# Nanobody replacements against a Peptococcaceae cupin domain protein

Target, a cupin domain protein from Peptococcaceae: MIRLIRYIDDIPPAIKSEARTSRLVLSGSDVRCTVLVTDLGANGGRNSLHGHTVDEIIHIVTGKGYAKVGNETVNIKDGSVLYVKANVIHQQVNEASEPMRMFCVFVPSLSDSELATIFTTHHENEGGNK

Starting nanobody, numbered sequentially along the chain: QVQLQESGGGLVQAGGSLRLSCAVSGSDVSTLIMGWYRQAPGKQREFVASIFQGGFKLYRDSVKGRFTISRDNAKNTVYLQMNSLKPEDTAVYYCNAVDLGDTGSGENRRYWGQGTQVTVSS

Co-folded model of the target and the binder:
């Protein structure tokens, strides 16, 4: 049994920019899921449109805005819970004047390779060599 | 414009070591997510290691404990120390930089070097 008590804000960010901060809360080959906490900046902060090969559950701890999930756009707010199936392209956008905090659970767990992809995802439609 | 130049590749016997370098120009290395990828003939490019702005590191499972990524901010250079090399590590190794998107965009920019060949003989 793992007896680990962590305070999210004490975890050094893996990603830190004006647009977003992401913290790797739970990971590794000996756990069945990966947990990230991502804060999207106020007034339009967002992550890239992306997908991943595992399912994701996203709890909006605080925030207000919308999510693109496949071909749908849905409003999200404090307490919203999203279930995103593997390989579905999605994005969250924070429209609030405060940061949006997302508690994200990936099932099953992600390897470091998959985490590196998720943290650095971009869409190269036309700009890859510009 | 971010530009990346790899060096340090070569031929080495199994069990040996090599140190790859990636010199960065056009941006401060400390503001980028830096990484190494590799590609063997007939295979897809695969993740090897990355180092994030605050020093957080990720490694492909097959290289954990054998490879170490590091960064020297004064020299604007990223390194990959490769120990206990195996023939399976043979590939062209590419340096990679990711510049995180500005406020509101969410889009990252990704830059690649030209690659350096690593060959591990048995």
């Amino acid at each position: 049994m793992i007896r680990l008590i962590r305070y999210i804000d004490d975890i050094p960010p893996a990603i830190k920019s004006e647009a977003r901060t992401s913290r790797l809360v739970l990971s590794g080959s000996d756990v069945r899921c990966t947990v990230l906490v991502t804060d999207l900046g106020a007034n339009g902060g967002r992550n890239s449109l992306h997908g991943h090969t595992v399912d994701e559950i996203i709890h909006i701890v605080t925030g207000k805005g919308y999510a693109k999930v496949g071909n749908e756009t849905v409003n999200i707010k404090d307490g919203s819970v999203l279930y995103v199936k593997a390989n579905v392209i999605h994005q969250q956008v924070n429209e609030a004047s405060e940061p949006m905090r997302m508690f994200c659970v990936f099932v099953p767990s992600l390897s470091d390779s998959e985490l590196a992809t998720i943290f650095t995802t971009h869409h190269e439609n036309e700009g890859g060599n510009k | 414009q971010v530009q990346l130049q790899e060096s340090g590749g070569g031929l080495v016997q199994a069990g040996g070591s090599l140190r790859l370098s990636c010199a960065v120009s056009g941006s401060d290395v400390s503001t980028l997510i830096m990484g190494w990828y590799r590609q063997a003939p007939g295979k897809q490019r695969e993740f090897v290691a990355s180092i994030f702005q605050g020093g957080f590191k990720l490694y492909r499972d097959s290289v954990k404990g054998r490879f170490t990524i590091s960064r020297d901010n004064a020299k604007n250079t990223v390194y990959l120390q490769m120990n206990s090399l195996k023939p399976e590590d043979t590939a062209v190794y590419y340096c990679n930089a990711v510049d995180l998107g500005d406020t509101g965009s969410g889009e990252n920019r990704r830059y690649w070097g030209q690659g350096t060949q690593v060959t591990v003989s048995s």

All structures and binding effects here come from computation, not from laboratory measurement.

## CDR3 and the target's loops

The starting nanobody is our first reference. Its L100, in CDR3, rests against the target's I15 and S17. Does L100I make it stick better?

Prediction: No, binding stays roughly where it was. Isoleucine keeps both contacts and also reaches the target's R20, so either aliphatic shape seems to fit.

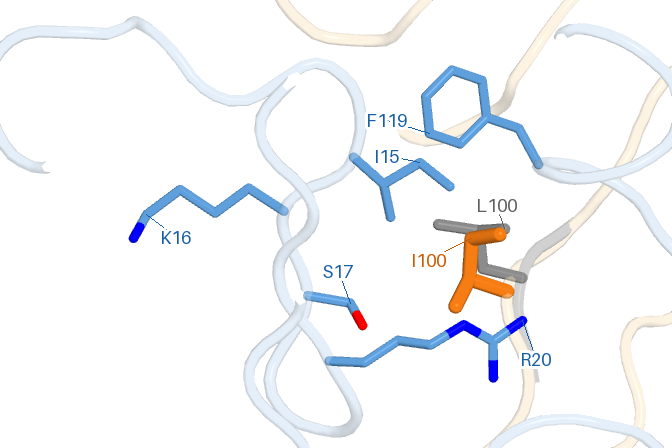
L100I near the target's I15, S17 and R20, with the old side chain gray, the new one orange and target residues blue. Throughout, dashed lines are the polar contacts of just the one model drawn; the discussion ignores those that don't recur across predictions.

Near L100, the binder's G106 makes a backbone hydrogen bond to the target's S48. Would L100F/G106Q help or hurt?

Prediction: Hurt. F100 retains only I15, Q106 bonds to the target's H122 instead, and the binder's G104 loses its bond to the target's R46. Either added bulk or the missing glycine could be disturbing the loop.

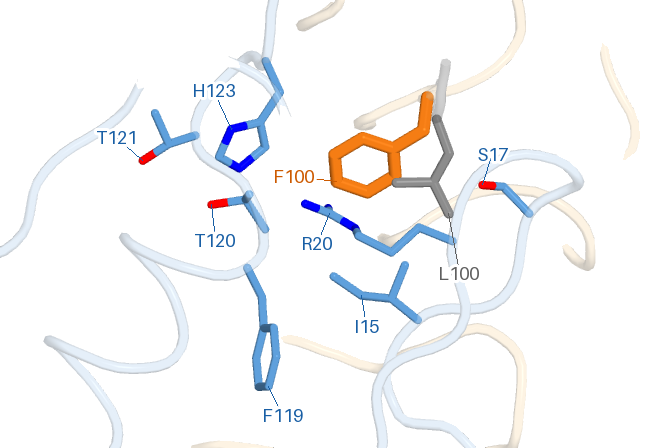
L100F with the target's I15, S17 and R20.

The binder's T103 only grazes the target's A19. T103Y: good idea or bad idea?

Prediction: Neither, really; binding holds steady. Tyrosine lies against the target's A19, G44 and G45 and hydrogen-bonds to the A42 backbone, yet these additions bring no clear gain.

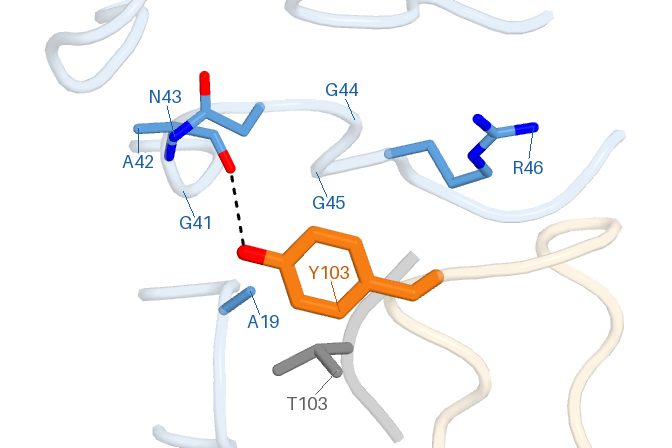
T103Y with the target's A19, A42, G44 and G45.

The binder's G104 backbone bonds to the target's R46, and its R110 hydrogen-bonds to the target's T120. Does G104P/R110S strengthen the interaction?

Prediction: Yes, binding improves, and this mutant becomes the reference. P104 meets the target's G44 and S110 its H122, while the old bonds disappear, along with G106's bond to S48. The contacts alone don't explain the gain. Proline may stiffen the loop, but neither replacement is tested alone.

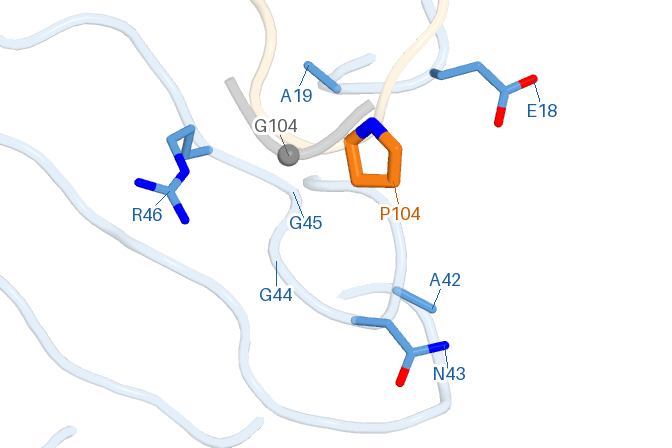
G104P with the target's E18, G44 and R46.

Next along CDR3, S105 brushes the target's G44 and R46. Would S105G help or hurt?

Prediction: Neither. Glycine stays just as peripheral, although the binder's E107 now leans on the target's H123. The serine hydroxyl appears dispensable.

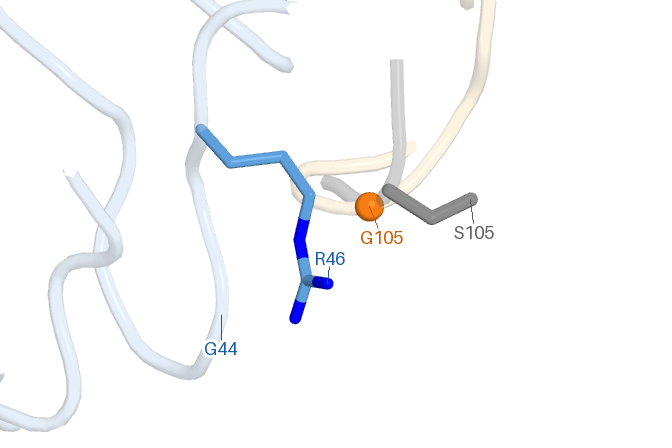
S105G with the target's G44 and R46.

## CDR1, CDR2 and the neighbouring rim

In CDR2, F56 sits against the target's A14 and L24. Is F56L a good idea?

Prediction: Good idea; affinity rises, and this becomes the reference. Leucine keeps only L24, and the binder's S110 leaves H122. However, the binder's F52 picks up contact with the target's A14 and A116, and its Q53 pairs backbone to backbone with A14. A smaller hydrophobic side chain probably lets CDR2 settle against the target's strand.

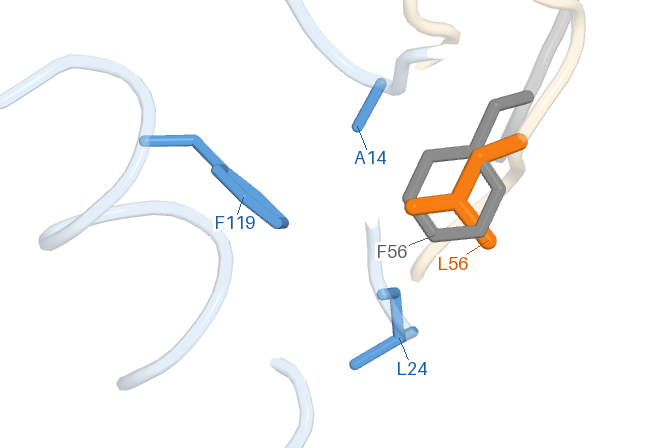
F56L with the target's A14, L24 and F119.

I33, in CDR1, touches the target's I15 and T120. Does I33V tighten binding?

Prediction: No, it is about the same. The shorter valine gives up I15 but holds T120, suggesting that the I15 contact is optional here.

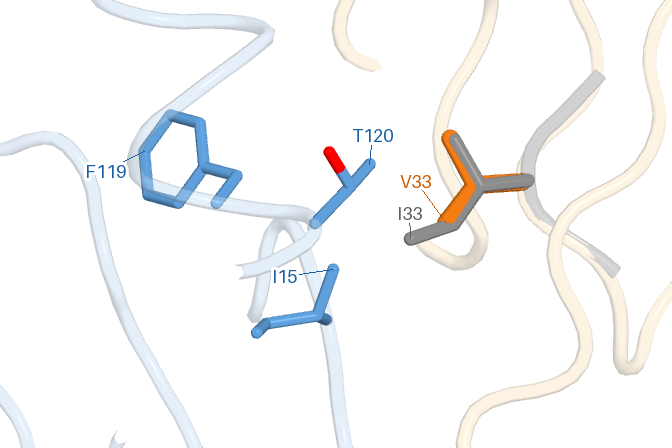
I33V with the target's I15, F119 and T120.

K57 in CDR2 has no lasting contact with the target, and E107 in CDR3 skims the target's H123. Would K57M/E107S help or hurt?

Prediction: Neither, really. M57 hardly reaches the target's D112, while S107 settles against H123. Neither original charge looks essential.

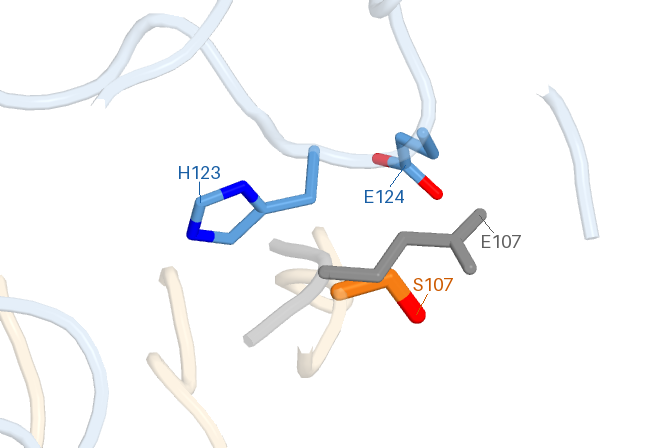
E107S with the target's H123 and E124.

Besides pairing with A14, the binder's Q53 hydrogen-bonds to the backbone of the target's K16. T103 in CDR3 lies at the fringe of the target's E18 and A19. Q53L/T103K: good or bad?

Prediction: Neither; binding holds steady. L53 keeps the pairing and trades the K16 bond for nonpolar contact with the target's A14, I15 and K16. K103 remains marginal, and the binder's K64 gains packing against the target's D112.

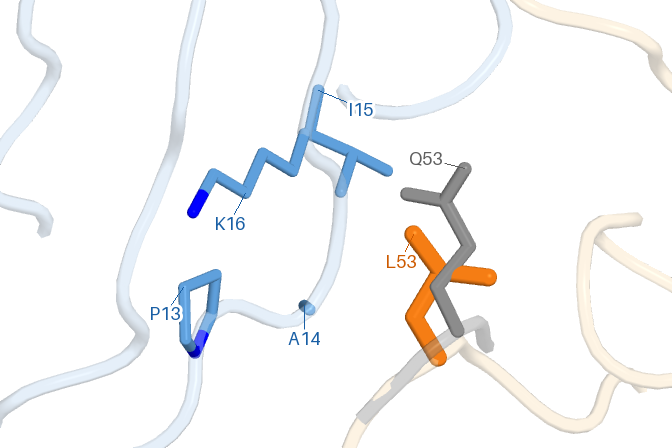
Q53L with the target's A14, I15 and K16.

Return to the binder's I33, against the target's I15 and T120, and S105, loosely beside its G44 and R46. Does I33H/S105E improve the grip?

Prediction: No, binding gets worse. H33 holds only T120, and E105 stays peripheral. The binder's S110 regains H122, but CDR2 loses its Q53 and G54 backbone bonds to the target's A14 and P13, plus L58's contact with the target's F119. Valine lost I15 harmlessly, so histidine's shape or polarity may be unsettling CDR2, though the glutamate could contribute.

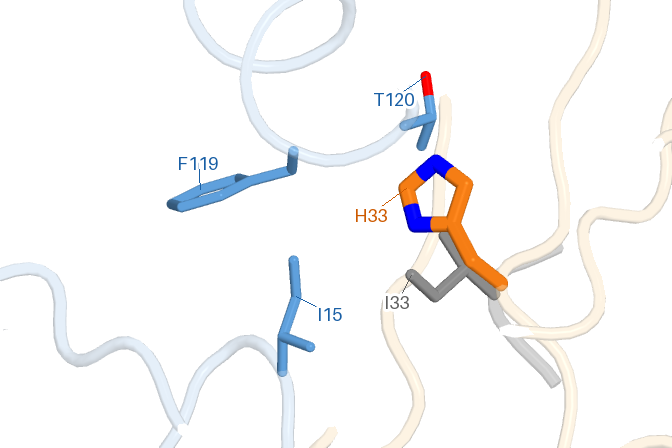
I33H with the target's I15, F119 and T120.

Now take the binder's Q53 alone, with its bonds to the target's A14 and K16. Would Q53L help or hurt?

Prediction: Neither. Leucine again keeps the A14 pairing and covers A14, I15 and K16, while neighbouring G54 loses its bond to the target's P13. The new packing may simply offset the lost bonds.

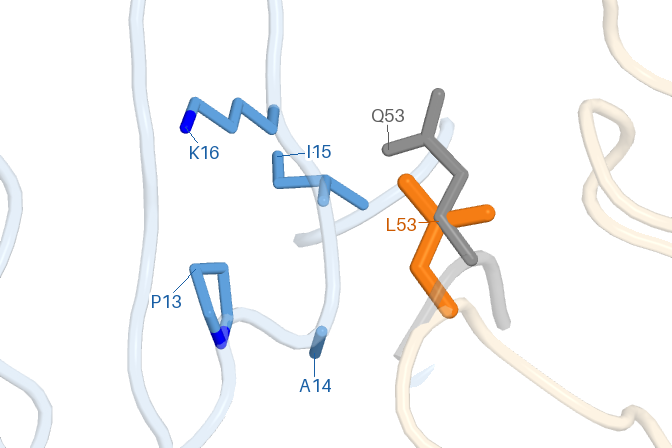
Q53L with the target's P13, A14, I15 and K16.

## Around the target's helix

N108 in CDR3 hydrogen-bonds to the backbone of the target's T120 and T121. N108D: good idea or bad?

Prediction: Neither, as affinity barely moves. Aspartate lacks the amide's hydrogen bond donor and instead forms a salt bridge with the target's R20, apparently an even exchange.

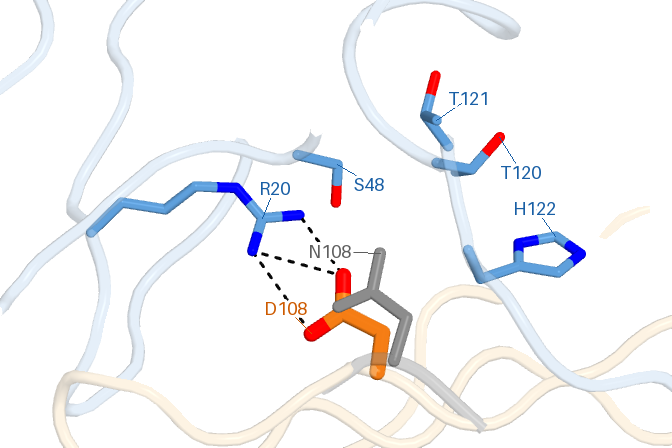
N108D with the target's R20, T120 and T121.

In CDR2, L58 nestles against the target's D112, L115, A116 and F119, and the Y59 backbone bonds to D112. Does L58I/Y59N make the binder stick better?

Prediction: No, binding becomes far worse. I58 misses F119, N59 loses the hydrogen bond, and the binder's D61 ends up near the like-charged D112. Poorer packing and repulsion plausibly add up, but the two replacements' shares cannot be separated.

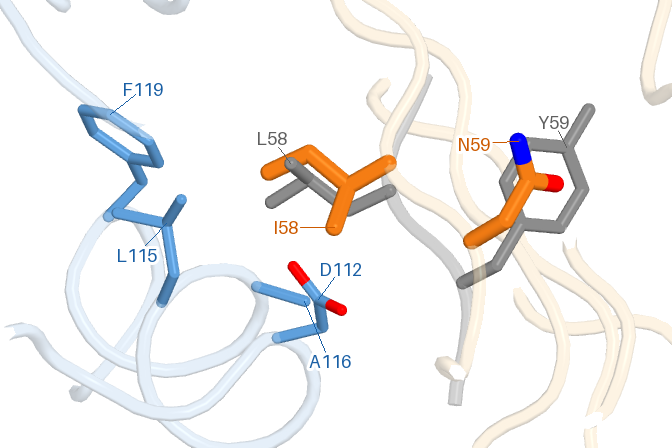
L58I/Y59N with the target's D112, L115, A116 and F119.

## The target's strand and tail

The binder's Q53 bonds to the target's A14 and K16, while S110 in CDR3 only brushes the target's H122 and E124. Would Q53Y/S110D help or hurt?

Prediction: Neither, really. Y53 preserves the A14 pairing and lies against K16, though G54's bond to P13 goes. D110 sits beside the target's E126 with no evident penalty for the like charges, perhaps because that tail can move.

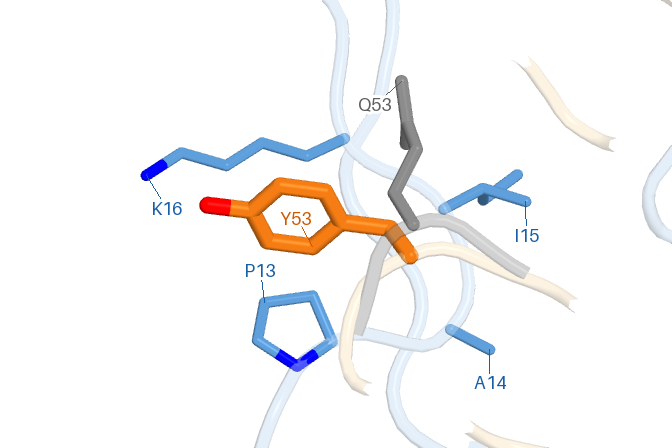
Q53Y with the target's P13, A14 and K16.

In CDR2, F52 spans the target's A14, I15, A116 and F119, and L56 touches its L24. Is F52I/L56W a good idea?

Prediction: Bad idea; binding drops. I52 loses I15 and A116, while W56 adds A14. The binder's G54 switches its backbone bond from P13 to A14, and L58 loses F119. Shrinking one side chain while enlarging the other probably shifts CDR2, though either could be responsible.

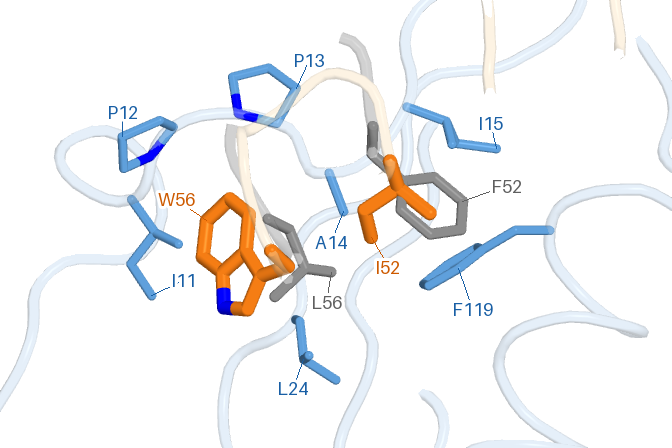
F52I/L56W with the target's P13, A14, I15, L24 and F119.

## What the target wants

The best design carries F56L/G104P/R110S. It is predicted to bind far better than the start, with a confidently modelled interface.

Its sequence: QVQLQESGGGLVQAGGSLRLSCAVSGSDVSTLIMGWYRQAPGKQREFVASIFQGGLKLYRDSVKGRFTISRDNAKNTVYLQMNSLKPEDTAVYYCNAVDLGDTPSGENRSYWGQGTQVTVSS

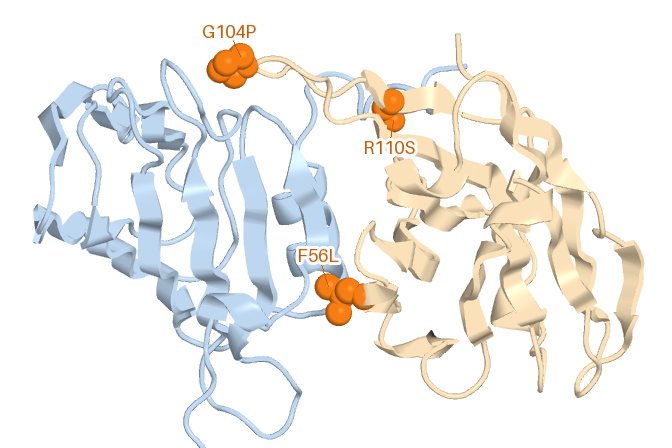
The final complex, with the target pale blue, the binder pale orange and side chains that differ from the start as orange spheres.

The predictions favor a hydrophobic CDR2 bridging the target's A14 strand and its D112–F119 helix. Keep the binder's aromatic F52, leucine rather than phenylalanine at 56, and L58 with Y59. Backbone pairing at binder position 53 survives several different side chains. In the model, framework F47 also rests on the helix and K64 forms a salt bridge with the target's D112, though neither was varied.

Aliphatic side chains suit binder positions 33 and 100, next to the untested V98 on the target's T120. CDR3 does best with P104 and S110 together, position 108 accepts asparagine or aspartate, and 103 is permissive.

Avoid combinations that pull the binder's L58 off the target's F119, disrupt the CDR2 backbone pairing or bring an acid near the target's D112. Extra contacts at the rim are not enough, by themselves, to raise predicted affinity.